Engineer: The target is the transcriptional regulatory protein SrrA from Eubacteriales, possibly just one domain of it: MIETDKSLVYGKLQISPESRTVYADEQEVVITRMEFDVLYFLASNSDIAFTREQIYDAVSKDDYSGGAYIIRDIIYRLWAKLKITNIRTLHGYGYKFCIDHEKNNAMS

The starting binder is a nanobody, numbered sequentially along its chain: QLQLVESGGGLVQAGGSMRLSCAASGSVFFYSMGWHRQAPGKQRELVAAILMRLTYYDDSVKGRFTISRDNTKNTVYLQMNSLKVEDTAVYYCAYLVKFLGDAAYWGQGTQVTVSS

Co-folded model of the target and the binder:
């Protein structure tokens, strides 16, 4: 049975959708609304690859006009702010949130 | 407990329109939600799905059907336009485990009958 609160915990990362809060190493990390939505979209569908366009369509109200490129910037900011390796780049395709990996694809 | 209740089905003439509703007992924005249909003698098939603002449509319904949601009412909708006799089926709302994935929970279904 799916419950009403779908909080996600991956090691030191805790993502709480009802409060729209993210904790890294037990400290709240302030991120933007769009950054949260991208993180949650990927993390709640872990191990599924999504194109930049699919991610953008999931989190933005606006029609695309360069929108998919902004996803790259959002992912870079998530890496920098959260210092996580869970979000993996799939060259030529997009991104995936990987679970159970300490040393995933590096941000560089 | 999570509950899904479909409504809005019925009899409609070909070319007509109908809107199905799926009231959920919990949040729908952060979950993958889907509409499936099962025609007599056929397997249940995914017709449309939504996760946040990302949508999916089966090729047979693209341009005719629109999935949407009202987060304040925890309700997912399926607007069906330009209906065809082959759209006749029982329509089910579902929570999907992941986007376009297996359904974790089903509603009871609502019959849609399109007459020529």
């Amino acid at each position: 049975m799916i419950e009403t609160d779908k909080s996600l915990v991956y090691g030191k990362l805790q993502i709480s959708p009802e409060s729209r809060t993210v904790y890294a190493d037990e400290q709240e990390v302030v991120i933007t609304r769009m950054e949260f939505d991208v993180l949650y979209f990927l993390a709640s569908n872990s191990d599924i690859a999504f194109t930049r366009e699919q991610i953008y369509d999931a989190v933005s109200k606006d029609d695309y006009s360069g929108g998919a490129y902004i996803i790259r910037d959002i992912i870079y900011r998530l890496w920098a702010k959260l210092k996580i390796t869970n979000i993996r780049t799939l060259h030529g395709y997009g991104y995936k949130f990987c679970i159970d990996h300490e040393k995933n694809n590096a941000m560089s | 407990q999570l509950q899904l209740v479909e409504s809005g089905g019925g009899l409609v003439q070909a070319g007509g329109s109908m809107r199905l509703s799926c009231a959920a007992s919990g949040s729908v924005f952060f979950y993958s939600m889907g509409w499936h249909r099962q025609a007599p003698g056929k397997q249940r098939e995914l017709v449309a799905a939504i996760l946040m603002r990302l949508t999916y449509y089966d090729d047979s319904v693209k341009g005719r059907f629109t999935i949407s949601r009202d987060n304040t009412k925890n309700t997912v909708y399926l607007q069906m336009n330009s209906l065809k006799v082959e759209d006749t089926a029982v329509y089910y709302c579902a929570y999907l485990v992941k986007f376009l994935g297996d359904a974790a929970y089903w509603g009871q279904g609502t019959q849609v009958t399109v007459s020529s």

How does it sit?

Analyst: In CDR1, F30 rests against target P17, F36 and Y40. CDR2 residues 51 to 54 cover a mostly helical surface around target F41 and A58, while K98 and F99 in CDR3 reach the target loop bearing N45, S46 and I48. These structures and all effects on binding are computational predictions, not measurements.

Engineer: Binder L54 touches target F41, Q54 and A58. What does L54V do?

Analyst: Predicted binding is far weaker, and the start remains our reference, the best design so far. No reliable pose emerges, but valine may be too short to fill that patch.

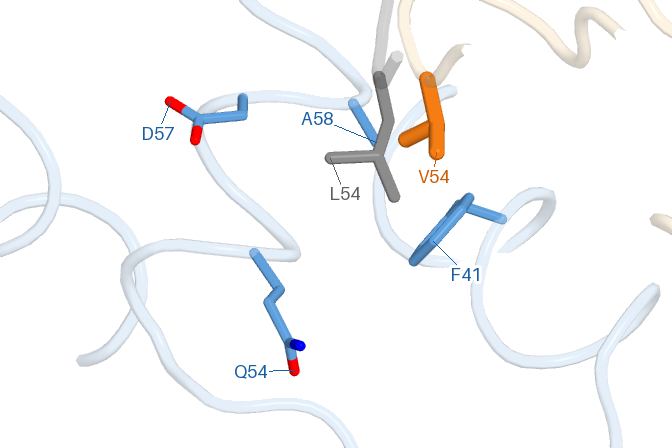
L54V is shown with the old side chain gray, the new one orange, and target F41, Q54, D57 and A58 blue. Throughout, dashed lines are the polar contacts of just the one model drawn; the discussion ignores those that don't recur across predictions.

Engineer: What about V28T/F30Y? V28 has no consistent contact, and F30 lies on target P17, F36 and Y40.

Analyst: A large predicted gain makes this the reference. Y30 keeps that packing and hydrogen-bonds to target R20 and D37, while binder M52 picks up target Y40. The added hydroxyl probably suits the charged rim of this aromatic patch, though neither mutation is tested alone.

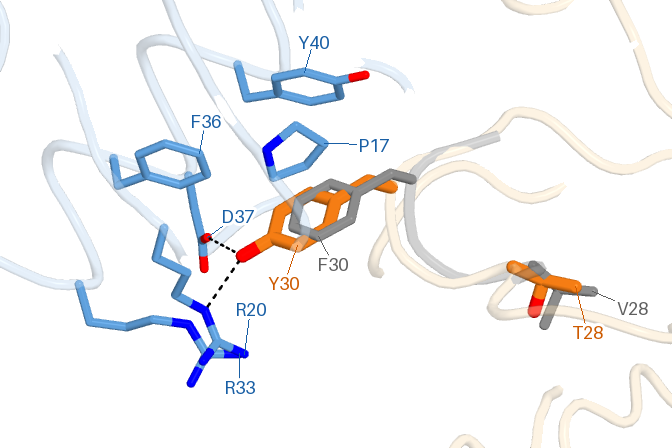
V28T/F30Y is shown with target P17, R20, F36, D37 and Y40.

Engineer: And L51K/R53K? L51 touches target F41. R53 lies against target A58 and K61 and hydrogen-bonds to the backbone at A58 and V59.

Analyst: Predicted affinity is much lower, with no dependable placement. Burying a charge against F41 could be costly, but the arginine may also be missed.

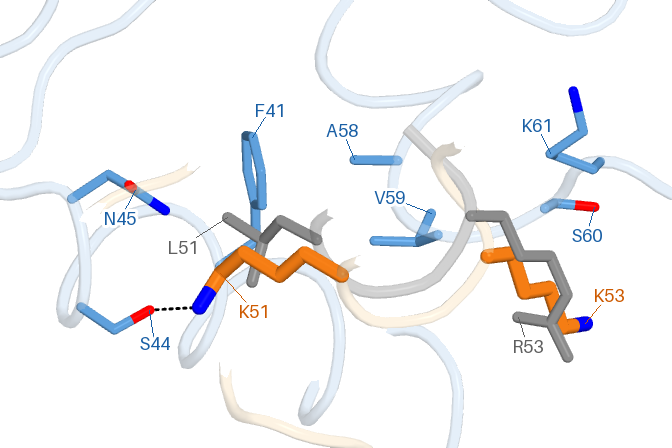
L51K/R53K is shown with target F41, A58, V59 and K61.

Engineer: Binder Y95 leans on target I2 and K6. How does Y95R fare?

Analyst: Predicted binding is essentially unchanged, so the reference keeps tyrosine. Arginine gives up that packing and sits near the similarly charged K6, which suggests those contacts contribute little.

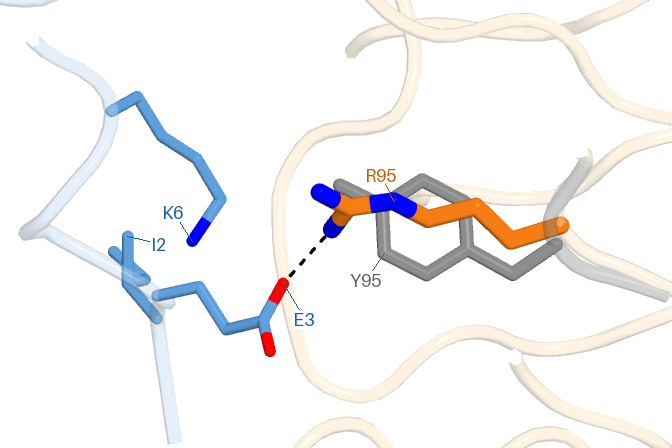
Y95R is shown with target I2, E3 and K6.

Engineer: Consider Y30R/L51I/K98R. Y30 bonds to target R20 and D37, L51 meets F41, and K98 touches target N45 and I48 while bonding to the S46 backbone.

Analyst: The predicted effect is strongly negative, and the pose is uncertain. Losing the ring at binder position 30 is a plausible cause, but the three mutations cannot be separated here.

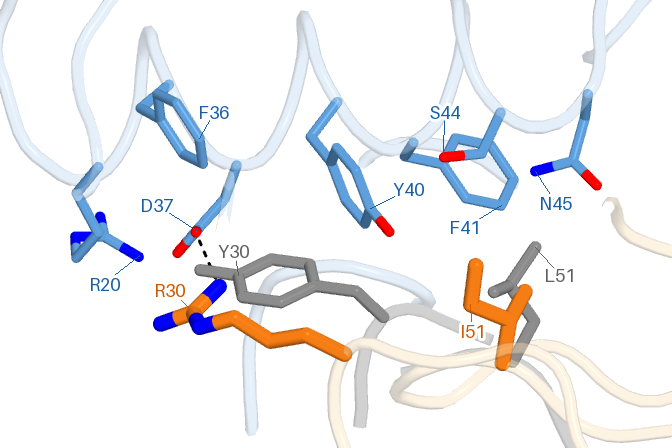
Y30R and L51I are shown with target R20, F36, D37, Y40 and F41.

Engineer: What of Y31Q/M52R/Y95R? Y31 touches target K6 and bonds to the T4 backbone. M52 sits among target D37, Y40, F41 and A58, and Y95 meets I2 and K6.

Analyst: That is a large predicted loss, without a trustworthy pose. Y95R alone is about neutral, so suspicion falls on the other two. Arginine may fit poorly in methionine's largely nonpolar niche.

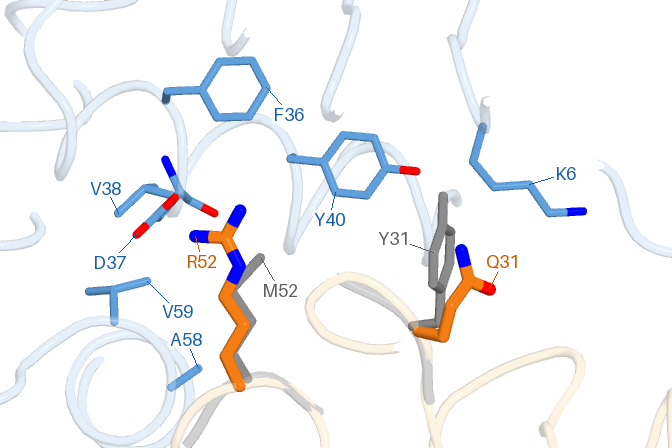
Y31Q and M52R are laid onto the earlier design's pose, with target K6, D37, Y40 and A58.

Engineer: Does Y31P alone, at that contact with target T4 and K6, change things?

Analyst: Predicted binding is much weaker, and the binder cannot be placed reliably. Proline restricts the backbone and lacks an amide hydrogen, so it may distort CDR1.

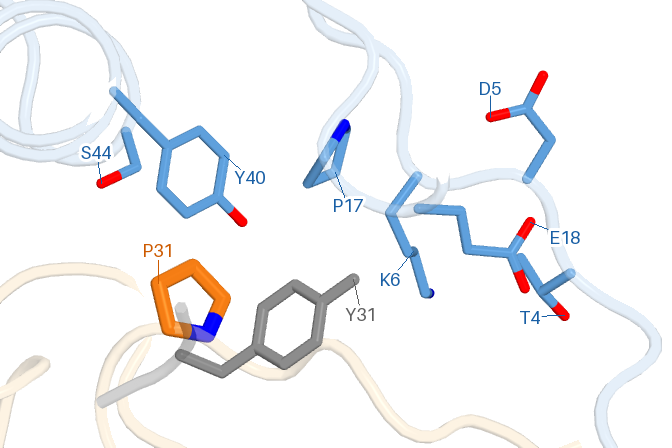
Y31P is shown with target T4, D5 and K6.

Engineer: F29 only grazes target R33 and D37, and the backbone of F99 bonds to target N45. What happens with F29V/F99I?

Analyst: Predicted affinity is far lower, and no pose is convincing. The sparse side-chain contacts don't explain it. Either ring might support the shape of its loop.

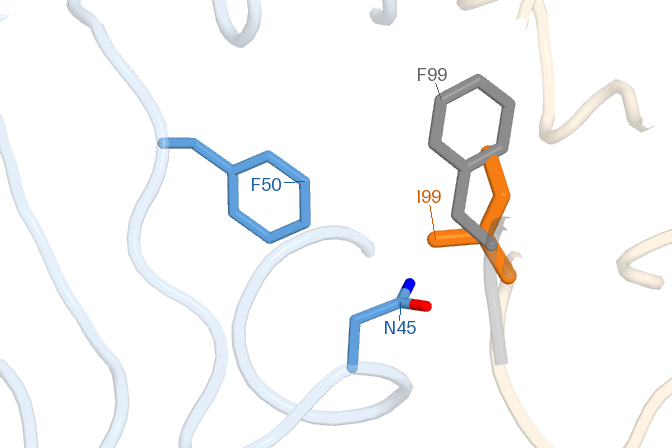
F99I is shown with target N45 and F50.

Engineer: How about K98Y, where lysine lies along target N45 and I48 and bonds to the S46 backbone?

Analyst: It brings a large predicted loss and leaves the placement unresolved. A slender, flexible side chain probably fits this target loop better than a rigid ring.

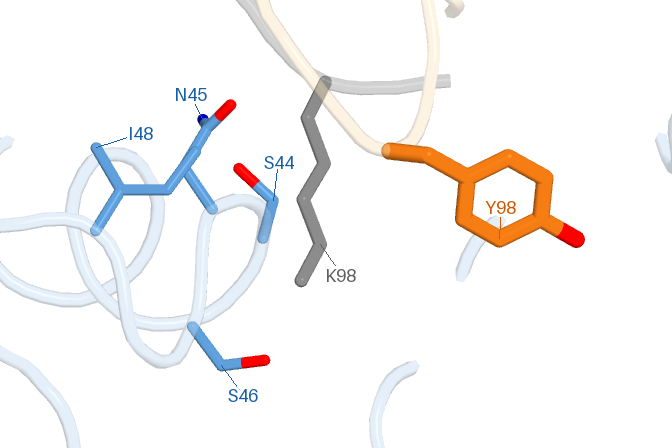
K98Y is laid onto the earlier design's pose, with target S44, N45, S46 and I48.

Engineer: And R53S? The arginine contacts target A58, V59 and K61, its charge close to that lysine's.

Analyst: The predicted effect is sharply negative. Serine keeps the A58 contacts but loses the V59 bond and K61 packing. Binder M52 also loses target Y40, and binder K98 loses N45. Arginine's reach seems to outweigh any repulsion.

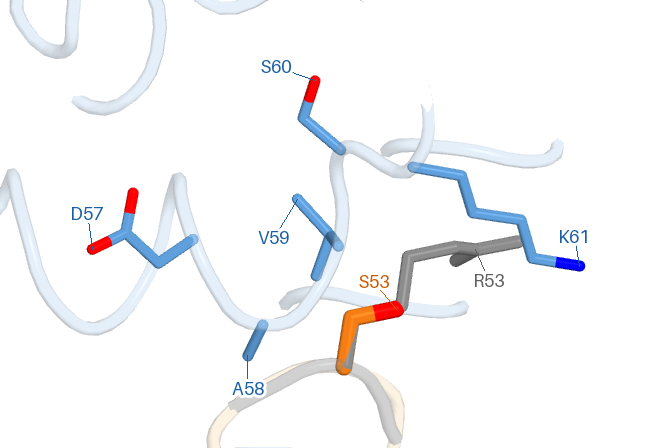
R53S is shown with target A58, V59, S60 and K61.

Engineer: Take Y31H/L54W/Y105V. Y31 meets target T4 and K6, L54 rests on target F41, Q54 and A58, and Y105 just brushes target I2.

Analyst: Predicted binding is far weaker, with no credible pose, so V28T/F30Y is still the reference. Tryptophan might crowd the leucine's site, although the other mutations could contribute.

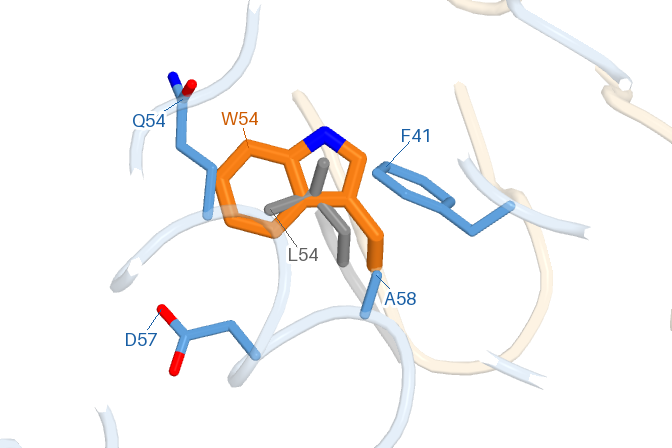
L54W is shown with target F41, Q54, D57 and A58.

Engineer: What does Y31S do, given tyrosine's packing on target K6 and its bond to T4?

Analyst: Predicted affinity is higher, and this becomes the reference. Serine hydrogen-bonds to target D5 through both side chain and backbone, and binder S27 and the Y30 backbone gain bonds to D5 too. A small polar residue probably lets CDR1 close around the aspartate.

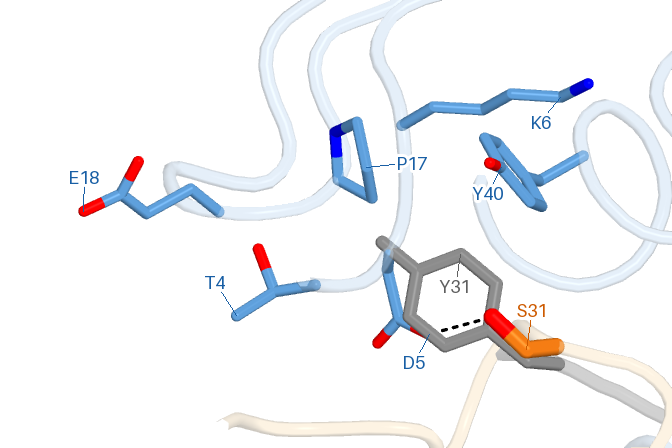
Y31S is shown with target T4, D5 and K6.

Engineer: The backbone of binder F29 now bonds to target D5. What about F29V alone?

Analyst: There is a large predicted loss. That bond survives and binder L54 gains target F50, but Y30 stops packing against target D37. The ring at 29 may help position its neighbor. This mutation could also account for the F29V/F99I result, leaving the role of F99I unclear.

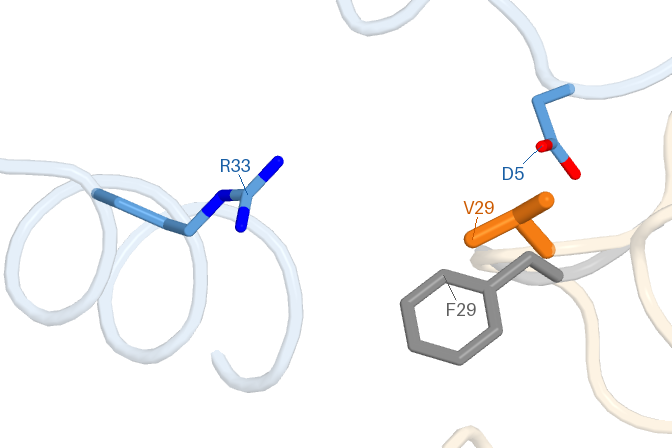
F29V is shown with target D5 and R33.

Engineer: M52 nestles among target D37, Y40, F41 and A58. How does M52W compare?

Analyst: Predicted affinity is much lower. Tryptophan touches only target A58 and V59, and binder S27 and Y30 lose their bonds to D5. It appears too bulky for the niche, disturbing CDR1 as well.

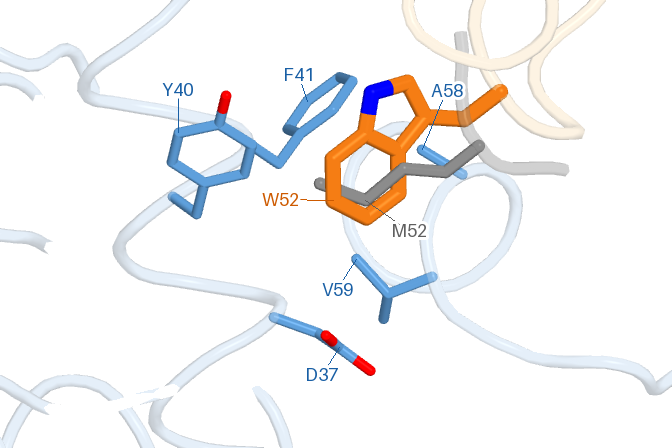
M52W is shown with target D37, Y40, F41, A58 and V59.

Engineer: And F29Y/L51I/V97E? F29 has its backbone bond to target D5, L51 touches target F41, and V97 hardly reaches target S44.

Analyst: Predicted binding is stronger, and all three mutations enter the reference. Their contacts stay essentially the same and don't explain the gain, so none can take individual credit.

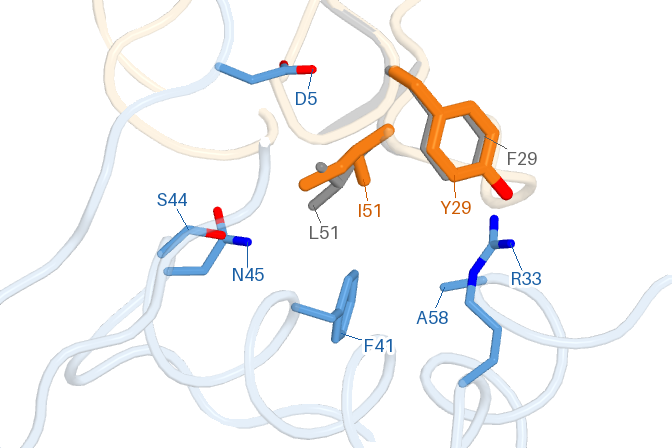
F29Y and L51I are shown with target D5, R33, F41 and S44.

Engineer: What about Y30S/R53N? Y30 now covers target P17, F36 and Y40 and bonds to D5, R20, R33 and D37. R53 lies along target A58, S60 and K61.

Analyst: The predicted effect is strongly negative, so the reference stands. No pose is reliable, but shortening both side chains probably removes much of the interface.

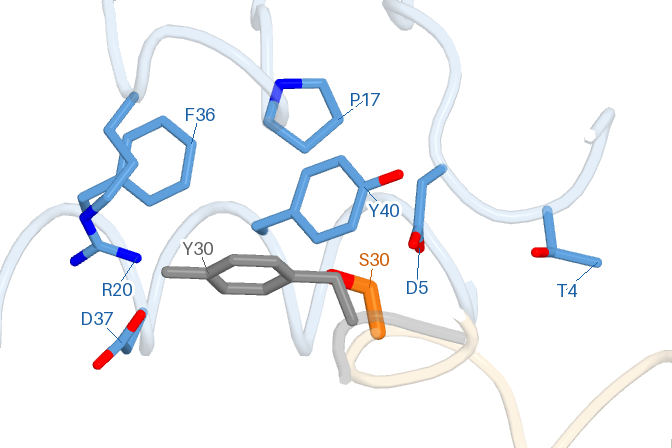
Y30S is shown with target D5, P17, R20, F36, D37 and Y40.

Engineer: Which design ranks highest overall?

Analyst: The one carrying V28T/F29Y/F30Y/Y31S/L51I/V97E, with a confidently modelled interface and far stronger predicted binding than the start: QLQLVESGGGLVQAGGSMRLSCAASGSTYYSSMGWHRQAPGKQRELVAAIIMRLTYYDDSVKGRFTISRDNTKNTVYLQMNSLKVEDTAVYYCAYLEKFLGDAAYWGQGTQVTVSS

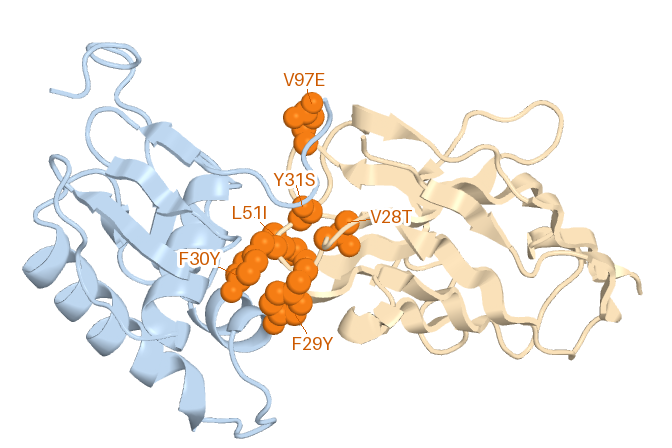
The whole final complex is shown with the target pale blue, the binder pale orange, and side chains that differ from the start as orange spheres.

Engineer: So what does this target want from a binder?

Analyst: In CDR1, the predictions favor tyrosine at 30, with its ring on target P17, F36 and Y40 and its hydroxyl among the charged residues alongside. They also favor an aromatic residue at 29 and a small polar serine at 31, which joins binder S27 in bonding to target D5.

In CDR2, they favor medium-sized nonpolar side chains over target F41 and A58: isoleucine or leucine at 51, methionine at 52 and leucine at 54. A long arginine suits 53 despite the nearby target K61. In CDR3, lysine at 98 and the backbone at 99 hold the target loop around N45, while 95 tolerates arginine.

Single mutations argue against valine at 29 or 54, proline at 31, serine at 53, and bulky rings at 52 or 98. Positive charge at 51 or 52 also looks unfavorable, though that evidence comes only from combined mutations.